Target, the NusG antitermination factor from Turneriella parva: MATLAWYAVYTRPRSEKKLAEGLQKLGIEHYLPLLRTRKKWSDRYKWVEEPVFASYLFVHIEFEHDALRVLKLPQAVYFVSTEGAPTVIEAGALELLRLAVDNYAESLVIRDTSALAAGETVRIKDGPFAGKEAVIERIQGKTLVVVAFPALNKSVQVEVAVGQICKS

Starting nanobody, numbered sequentially along the chain: EVQLVESGGGLVQTGDSLRLSCAASGSISSSYSMAWFRQAPGKQRELVARVNRQGITYYADFAKVRFTISRDTAKQTVYLQMSSLRPEDTAVYYCAVYAGFKDYWGQGTQVTVSS

A model of the two together, with the target as the first chain:
């Protein structure tokens, strides 16, 4: 069945931004989440933007029509797959990731795990996640929104205020 | 809240042309792309054409020669110009809008091509 969906593309090392440029020129909608970090540079620090997930970016395509166009770009290696089929990435997870990157960069933690988030699904009432359902974990007095990407063996967590959630 | 309204469908004869329109109402806060899909009786929905926010277009193989997608960005409207219509083009045609990580769908407009 034809529809546009989100997929993850594995890229050559340190080629995520260059792949995004190629996708832009092809008119292919994509998402490359970036975090601003400080890097030591000679005798000073420099601010750089680095991918949240090294060697991955997300594309919004109709797979059977567009996949070869993406793979012809030199920086694209393969589509992330599960059991021999390309893995559709949930758009809701990407929306939560965007909100986390844009609003909680300072507390954002990336974990290497294939596990689904184990916490409670709740509806968030206030703050940047307002109106969204998300998985919440409570650890050491902190309330964390956790977004899992099992096909990439990654998850992202950010700290939110406990008053911003309501039970679903 | 984005609402989509398709129009321009109808009954035509083989060889005729039709122009479909799809207007999006409501505020779209980010860049968006628009597409046409169709679903014939007893078949799965299939992509016809799409246009991204920069105006770059894509077409299914059956549509490349006979159909043209276009967009009026000021009106948030997408068009599908269909020419040399055939009975196999008979379907409900759906408009879709992709904005950020959300998709919106219209209710569809019927196109019927008689032989």
């Amino acid at each position: 069945m034809a529809t546009l969906a989100w997929y993850a593309v594995y890229t050559r090392p340190r080629s995520e931004k260059k792949l995004a440029e190629g996708l832009q020129k092809l008119g292919i909608e994509h998402y490359l989440p970036l975090l601003r970090t400080r890097k030591k540079w000679s005798d000073r620090y420099k601010w750089v933007e680095e991918p949240v997930f090294a060697s991955y970016l997300f594309v919004h395509i109709e797979f059977e029509h567009d996949a070869l166009r993406v793979l012809k770009l030199p920086q694209a290696v393969y589509f992330v797959s599960t059991e021999g089929a390309p893995t559709v990435i949930e758009a809701g997870a990407l929306e939560l990731l965007r909100l986390a990157v844009d609003n909680y960069a300072e507390s954002l933690v990336i974990r290497d795990t294939s596990a689904l988030a184990a916490g409670e699904t709740v509806r968030i009432k206030d703050g940047p996640f307002a109106g969204k359902e998300a998985v919440i974990e409570r650890i050491q007095g902190k309330t964390l929104v956790v977004v899992a990407f099992p096909a990439l063996n990654k998850s992202v967590q950010v700290e939110v205020a406990v008053g911003q959630i309501c039970k679903s | 809240e984005v609402q989509l309204v398709e129009s321009g469908g109808g009954l035509v004869q083989t060889g005729d042309s039709l122009r479909l329109s799809c207007a999006a109402s409501g505020s779209i806060s980010s860049s968006y792309s628009m597409a046409w899909f169709r679903q014939a009786p007893g078949k799965q929905r299939e992509l016809v054409a799409r246009v991204n926010r920069q105006g770059i277009t894509y077409y299914a193989d059956f549509a490349k020669v006979r159909f043209t997608i276009s967009r009026d960005t000021a009106k948030q409207t997408v068009y599908l110009q269909m020419s040399s219509l055939r009975p196999e083009d008979t379907a409900v045609y759906y408009c879709a809008v992709y904005a950020g990580f959300k998709d919106y769908w219209g209710q569809g407009t019927q196109v019927t091509v008689s032989s």

All structures and outcomes here are computed predictions that have not been tested experimentally.

## Round 1: position 50

The first substitution is R to W at position 50, in the binder's CDR2. Predicted binding moves downward relative to the starting design.

R50 lies against the target's L4 and forms a salt bridge with D66, despite the nearby positive charge of R69. Tryptophan is bulky and neutral, so losing that bridge is a plausible cost, though the variant has no reliable pose to confirm it.

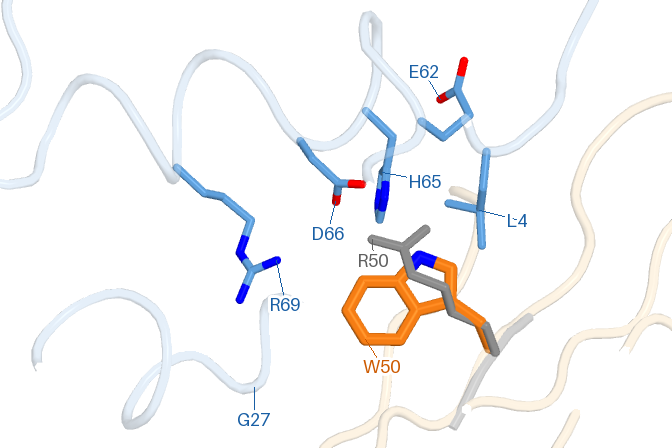
R to W at position 50, overlaid on the earlier pose near L4, D66 and R69, with the old side chain gray, the new one orange and target residues blue. These views use one predicted model apiece and draw its polar contacts as dashes; the discussion ignores those that don't recur across predictions.

## Round 2: position 98

Next comes Y to V at position 98, in CDR3. The modelled interface is less stable than that of the starting design, still the best design so far.

The tyrosine rests on the target's L4 and H60. The variant cannot be placed with confidence, but valine is probably too short to cover both.

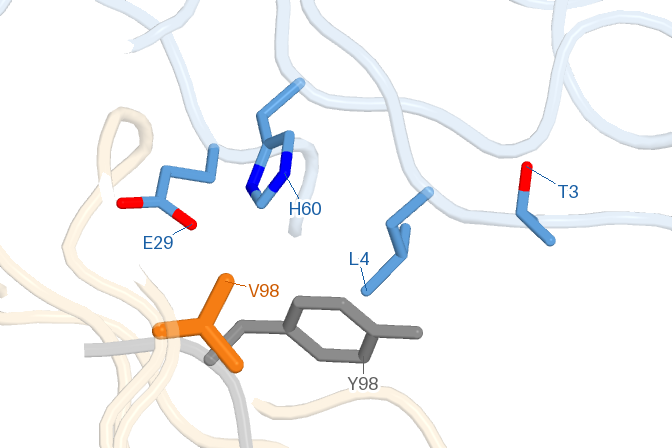
Y to V at position 98, with target residues T3, L4, E29 and H60.

## Round 3: position 102

With K to R at position 102, in CDR3, recognition of the target is expected to improve. This variant becomes the best design so far.

The lysine's only notable neighbor is a like charge, the target's K132. Arginine remains near K132 but also lies against E95 and forms a salt bridge with it, as suits its long reach and broad charged tip. The binder's R53 gains a salt bridge too, with the target's E29, so the benefit may come from either site.

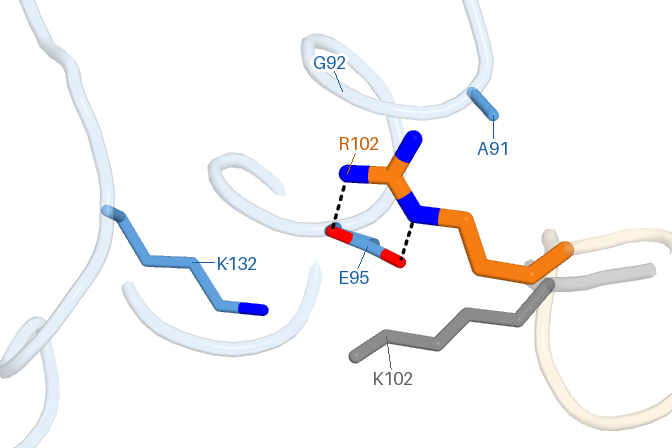
K to R at position 102, with target residues A91, E95 and K132.

## Round 4: position 58

The variant with Y to N at position 58, in CDR2, is predicted to bind better than the best design so far. The substitution is carried forward.

Here the tyrosine sits against the target's H65, whereas asparagine only grazes L26, G27, H65 and R69. The binder's R102 also loses its packing on E95. These contacts do not explain the gain, although a small polar residue may be easier to accommodate than a ring.

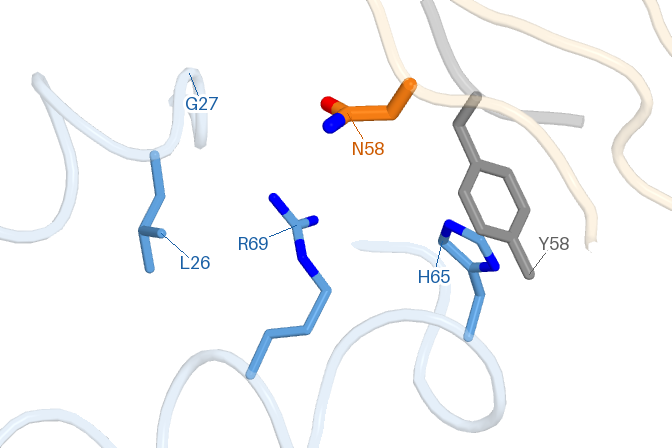
Y to N at position 58, with target residues L26, G27, H65 and R69.

## Round 5: position 101

After F to I at position 101, in CDR3, the binder is predicted to hold the target far more loosely than the best design so far does.

F101 nestles among the target's W6, Y31, L94, E95 and R98. Isoleucine is also hydrophobic, yet it yields no trustworthy pose. This patch seems to need the size and flat face of an aromatic ring.

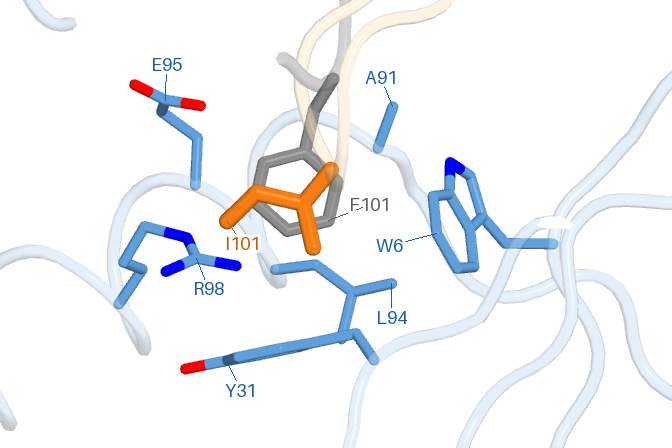
F to I at position 101, with target residues W6, Y31, L94, E95 and R98.

## Round 6: position 50

With R to L at position 50, the computed association is much weaker than in the best design so far.

Leucine packs against the target's L4 but cannot keep the salt bridge to D66. Elsewhere, the binder's Y98 loses a hydrogen bond to T3, while R102 regains its packing on E95. Together with round 1, this suggests that hydrophobic contact is a poor replacement for the charge pair.

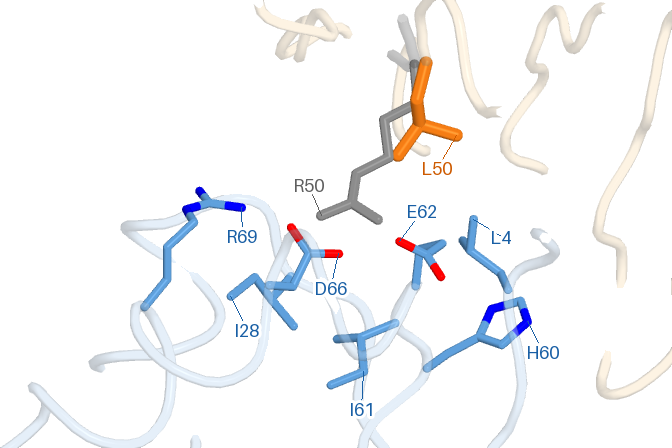
R to L at position 50, with target residues L4, D66 and R69.

## Round 7: position 102

R to Y at position 102 moves predicted binding neither up nor down to any clear degree. The best design so far keeps its arginine.

In that design, R102 only brushes the target's E95. Tyrosine packs on A91 and E95 and hydrogen-bonds to the latter. New hydrogen bonds also join the binder's S33 to E29 and the backbone of F101 to W6. Added contacts, then, need not improve a design.

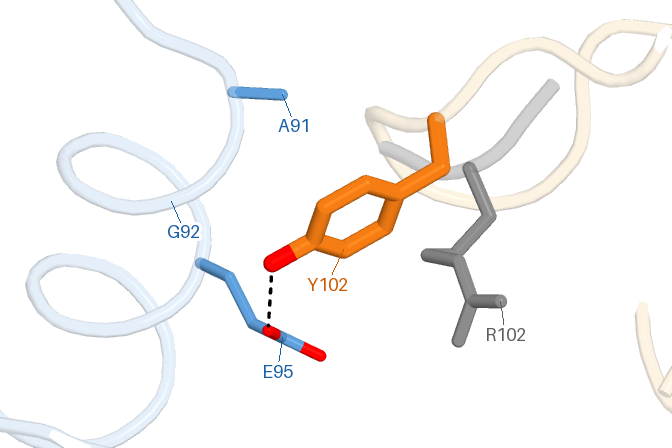
R to Y at position 102, with target residues A91, G92 and E95.

## Round 8: positions 53 and 101

Two substitutions come together: R to L at position 53, in CDR2, and F to A at position 101. The modelled interface is far less stable than in the best design so far.

Leucine cannot make R53's salt bridge to the target's E29, and alanine removes the ring that sits among W6, Y31 and L94. No dependable pose emerges. Round 5 suggests that losing the ring could suffice, but the two effects cannot be separated.

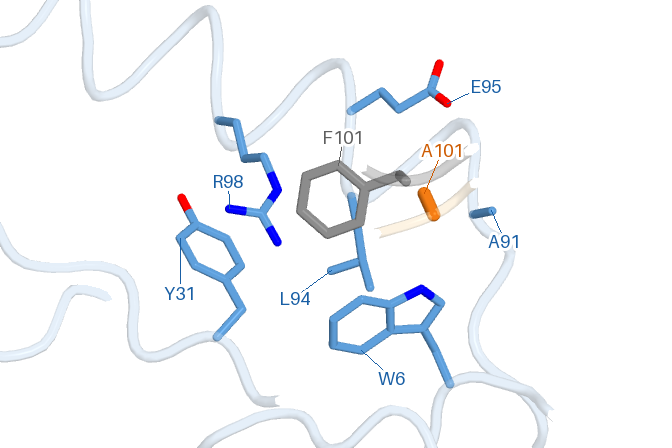
F to A at position 101, with target residues W6, Y31, L94, E95 and R98.

## Round 9: position 98

Should Y to I be made at position 98, recognition is predicted to deteriorate sharply from the best design so far.

Y98 now hydrogen-bonds to the target's T3 as well as covering L4 and H60. Isoleucine, like valine, has neither ring nor hydroxyl, and again the pose is uncertain. A branched aliphatic side chain apparently cannot do the tyrosine's work.

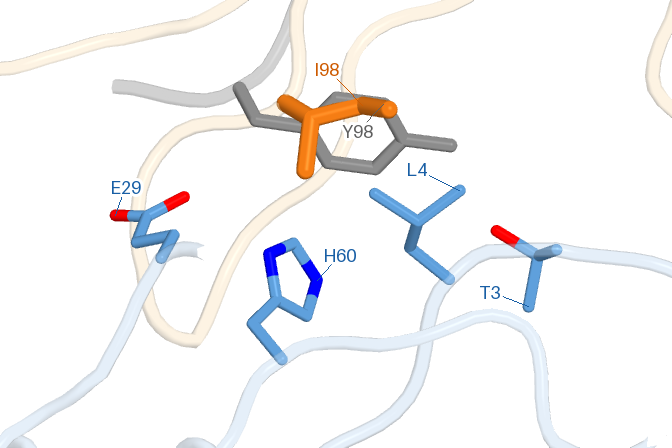
Y to I at position 98, overlaid on the earlier pose near target residues T3, L4 and H60.

## Round 10: position 100

Next to the best design so far, the variant with G to A at position 100, in CDR3, is expected to bind far worse.

The glycine makes only glancing contact with the target's E29, and the variant has no convincing pose, so contacts explain little. Glycine permits backbone angles that other residues resist, and the loop may need these to position its neighbor F101.

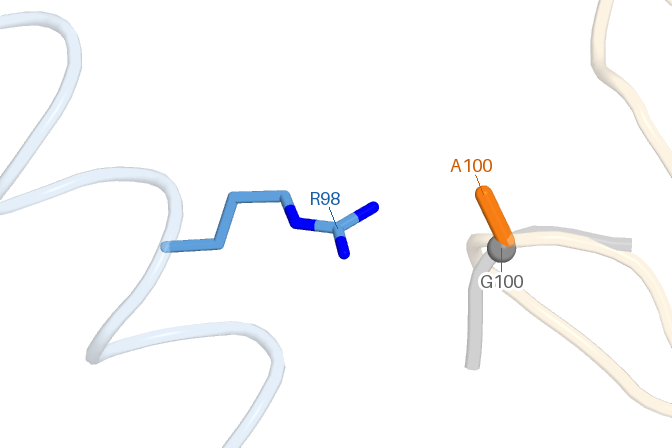
G to A at position 100, overlaid on the earlier pose near the target's R98.

## Round 11: positions 50 and 52

After R to Y at position 50 and N to Y at position 52, both in CDR2, the modelled grip is much looser than in the best design so far.

R50 pairs with the target's D66, while N52 sits against G27 and hydrogen-bonds to its backbone. Two bulky neutral rings could disrupt both interactions, but the variant's placement is unresolved. The result fits the earlier losses at position 50 without isolating position 52.

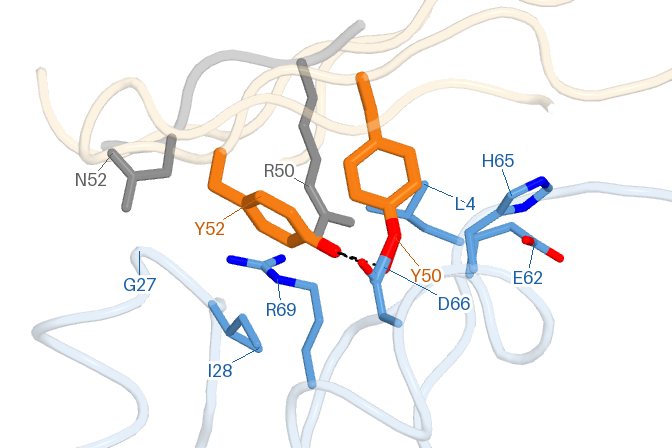
R to Y at position 50 and N to Y at position 52, with target residues L4, G27, D66 and R69.

## Round 12: positions 54 and 58

With Q to A at position 54 and N to H at position 58, both in CDR2, the predicted association is weaker than in the best design so far.

Q54 hydrogen-bonds to the target's Q24, which alanine scarcely reaches. Histidine trades asparagine's light contacts for packing on the target's H65, much as tyrosine did. Either the lost hydrogen bond or the returning ring could be responsible.

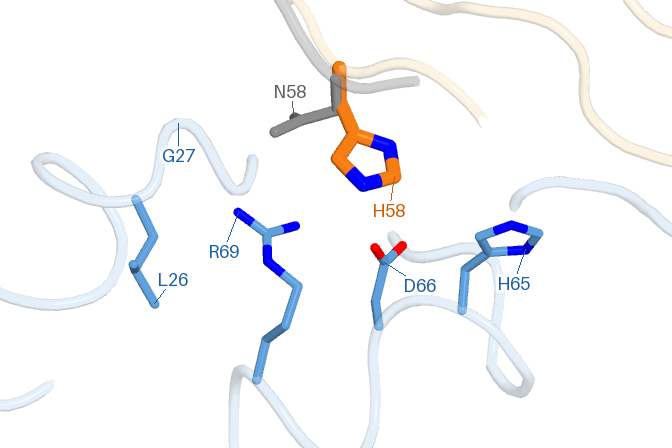
N to H at position 58, with target residues L26, G27, H65 and R69.

## Round 13: positions 31 and 99

S to L at position 31, in CDR1, comes with A to S at position 99, in CDR3. Computed binding moves upward, and both substitutions join the best design so far.

Neither position touches the target steadily, before or after. However, the binder's Y32 now packs on the target's E29 and H60 and hydrogen-bonds to H60. Meanwhile R53 loses its contacts with E29, and N52 its packing on G27. The effect is probably indirect, through loop shape, and neither substitution can be credited alone.

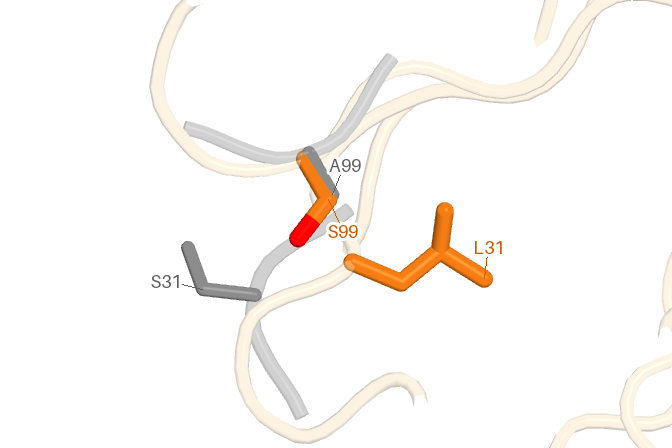
S to L at position 31 and A to S at position 99, with the old binder overlaid on the new pose and no target residue near enough to draw.

## Round 14: position 100

G to L at position 100 leaves the modelled interface much less stable than in the best design so far.

The glycine now just skims the target's W6, and leucine gives no credible pose. Since both a small and a large side chain fare badly, the position likely needs glycine's flexibility or its lack of bulk.

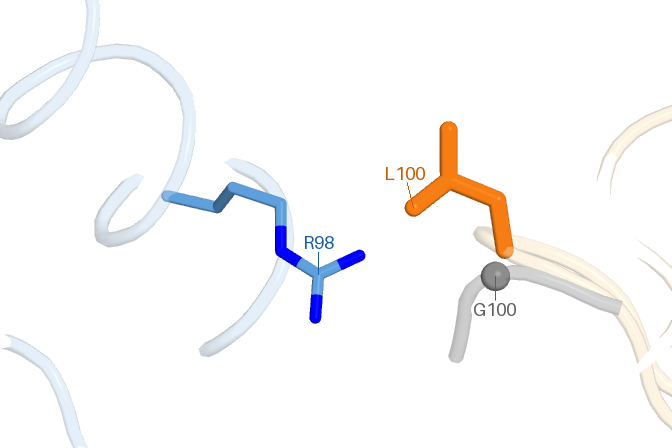
G to L at position 100, overlaid on the earlier pose near the target's R98.

## Round 15: position 54

With Q to V at position 54, recognition is expected to fall far below that of the best design so far.

Q54 has only slight contact with the target's Q24 at this stage. Valine packs on L26 and G27, and the whole binder shifts. Its R50 gains a salt bridge to E62, and N52 gains contacts with L26 and G27. However, Y32 leaves H60 and F37 leaves A2. The new hydrophobic contact may draw the binder into a poorer arrangement.

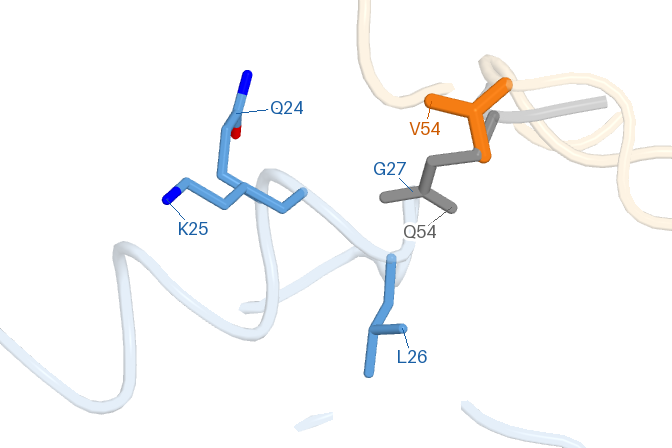
Q to V at position 54, with the old binder overlaid on the new pose near target residues Q24, L26 and G27.

## What the predictions favor

The best design overall comes from round 13. It carries S to L at position 31, Y to N at position 58, A to S at position 99 and K to R at position 102. It is predicted to bind far better than the starting design, with moderate confidence in the interface.

Final sequence: EVQLVESGGGLVQTGDSLRLSCAASGSISSLYSMAWFRQAPGKQRELVARVNRQGITNYADFAKVRFTISRDTAKQTVYLQMSSLRPEDTAVYYCAVYSGFRDYWGQGTQVTVSS

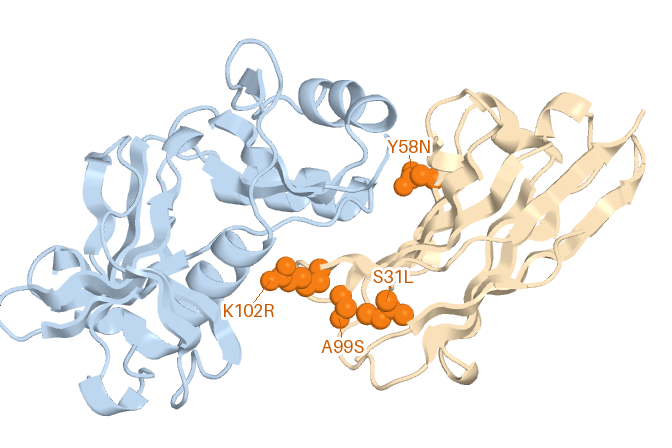
The final complex, with the target pale blue, the binder pale orange and the side chains that differ from the start shown as orange spheres.

The predictions favor two aromatic anchors in the binder's CDR3: F101 against the target's W6, Y31 and neighboring helix, and Y98 against L4 and H60. They also favor glycine at position 100 and a positive side chain at position 50, where arginine pairs with the target's D66. Around these, the binder's Y32 meets E29 and H60, N52 hydrogen-bonds to G27, and framework residues F37, R45 and W105 hold the target's N-terminus.

At binder position 102, arginine and tyrosine, both able to reach the target's E95, serve about equally well. Small, polar asparagine is preferred to tyrosine at 58, glutamine is best retained at 54, and L31 and S99 are supported only as a pair. The changes to avoid are aliphatic replacements for the aromatic anchors, added side chains at 100, and hydrophobic residues at 50 or 54.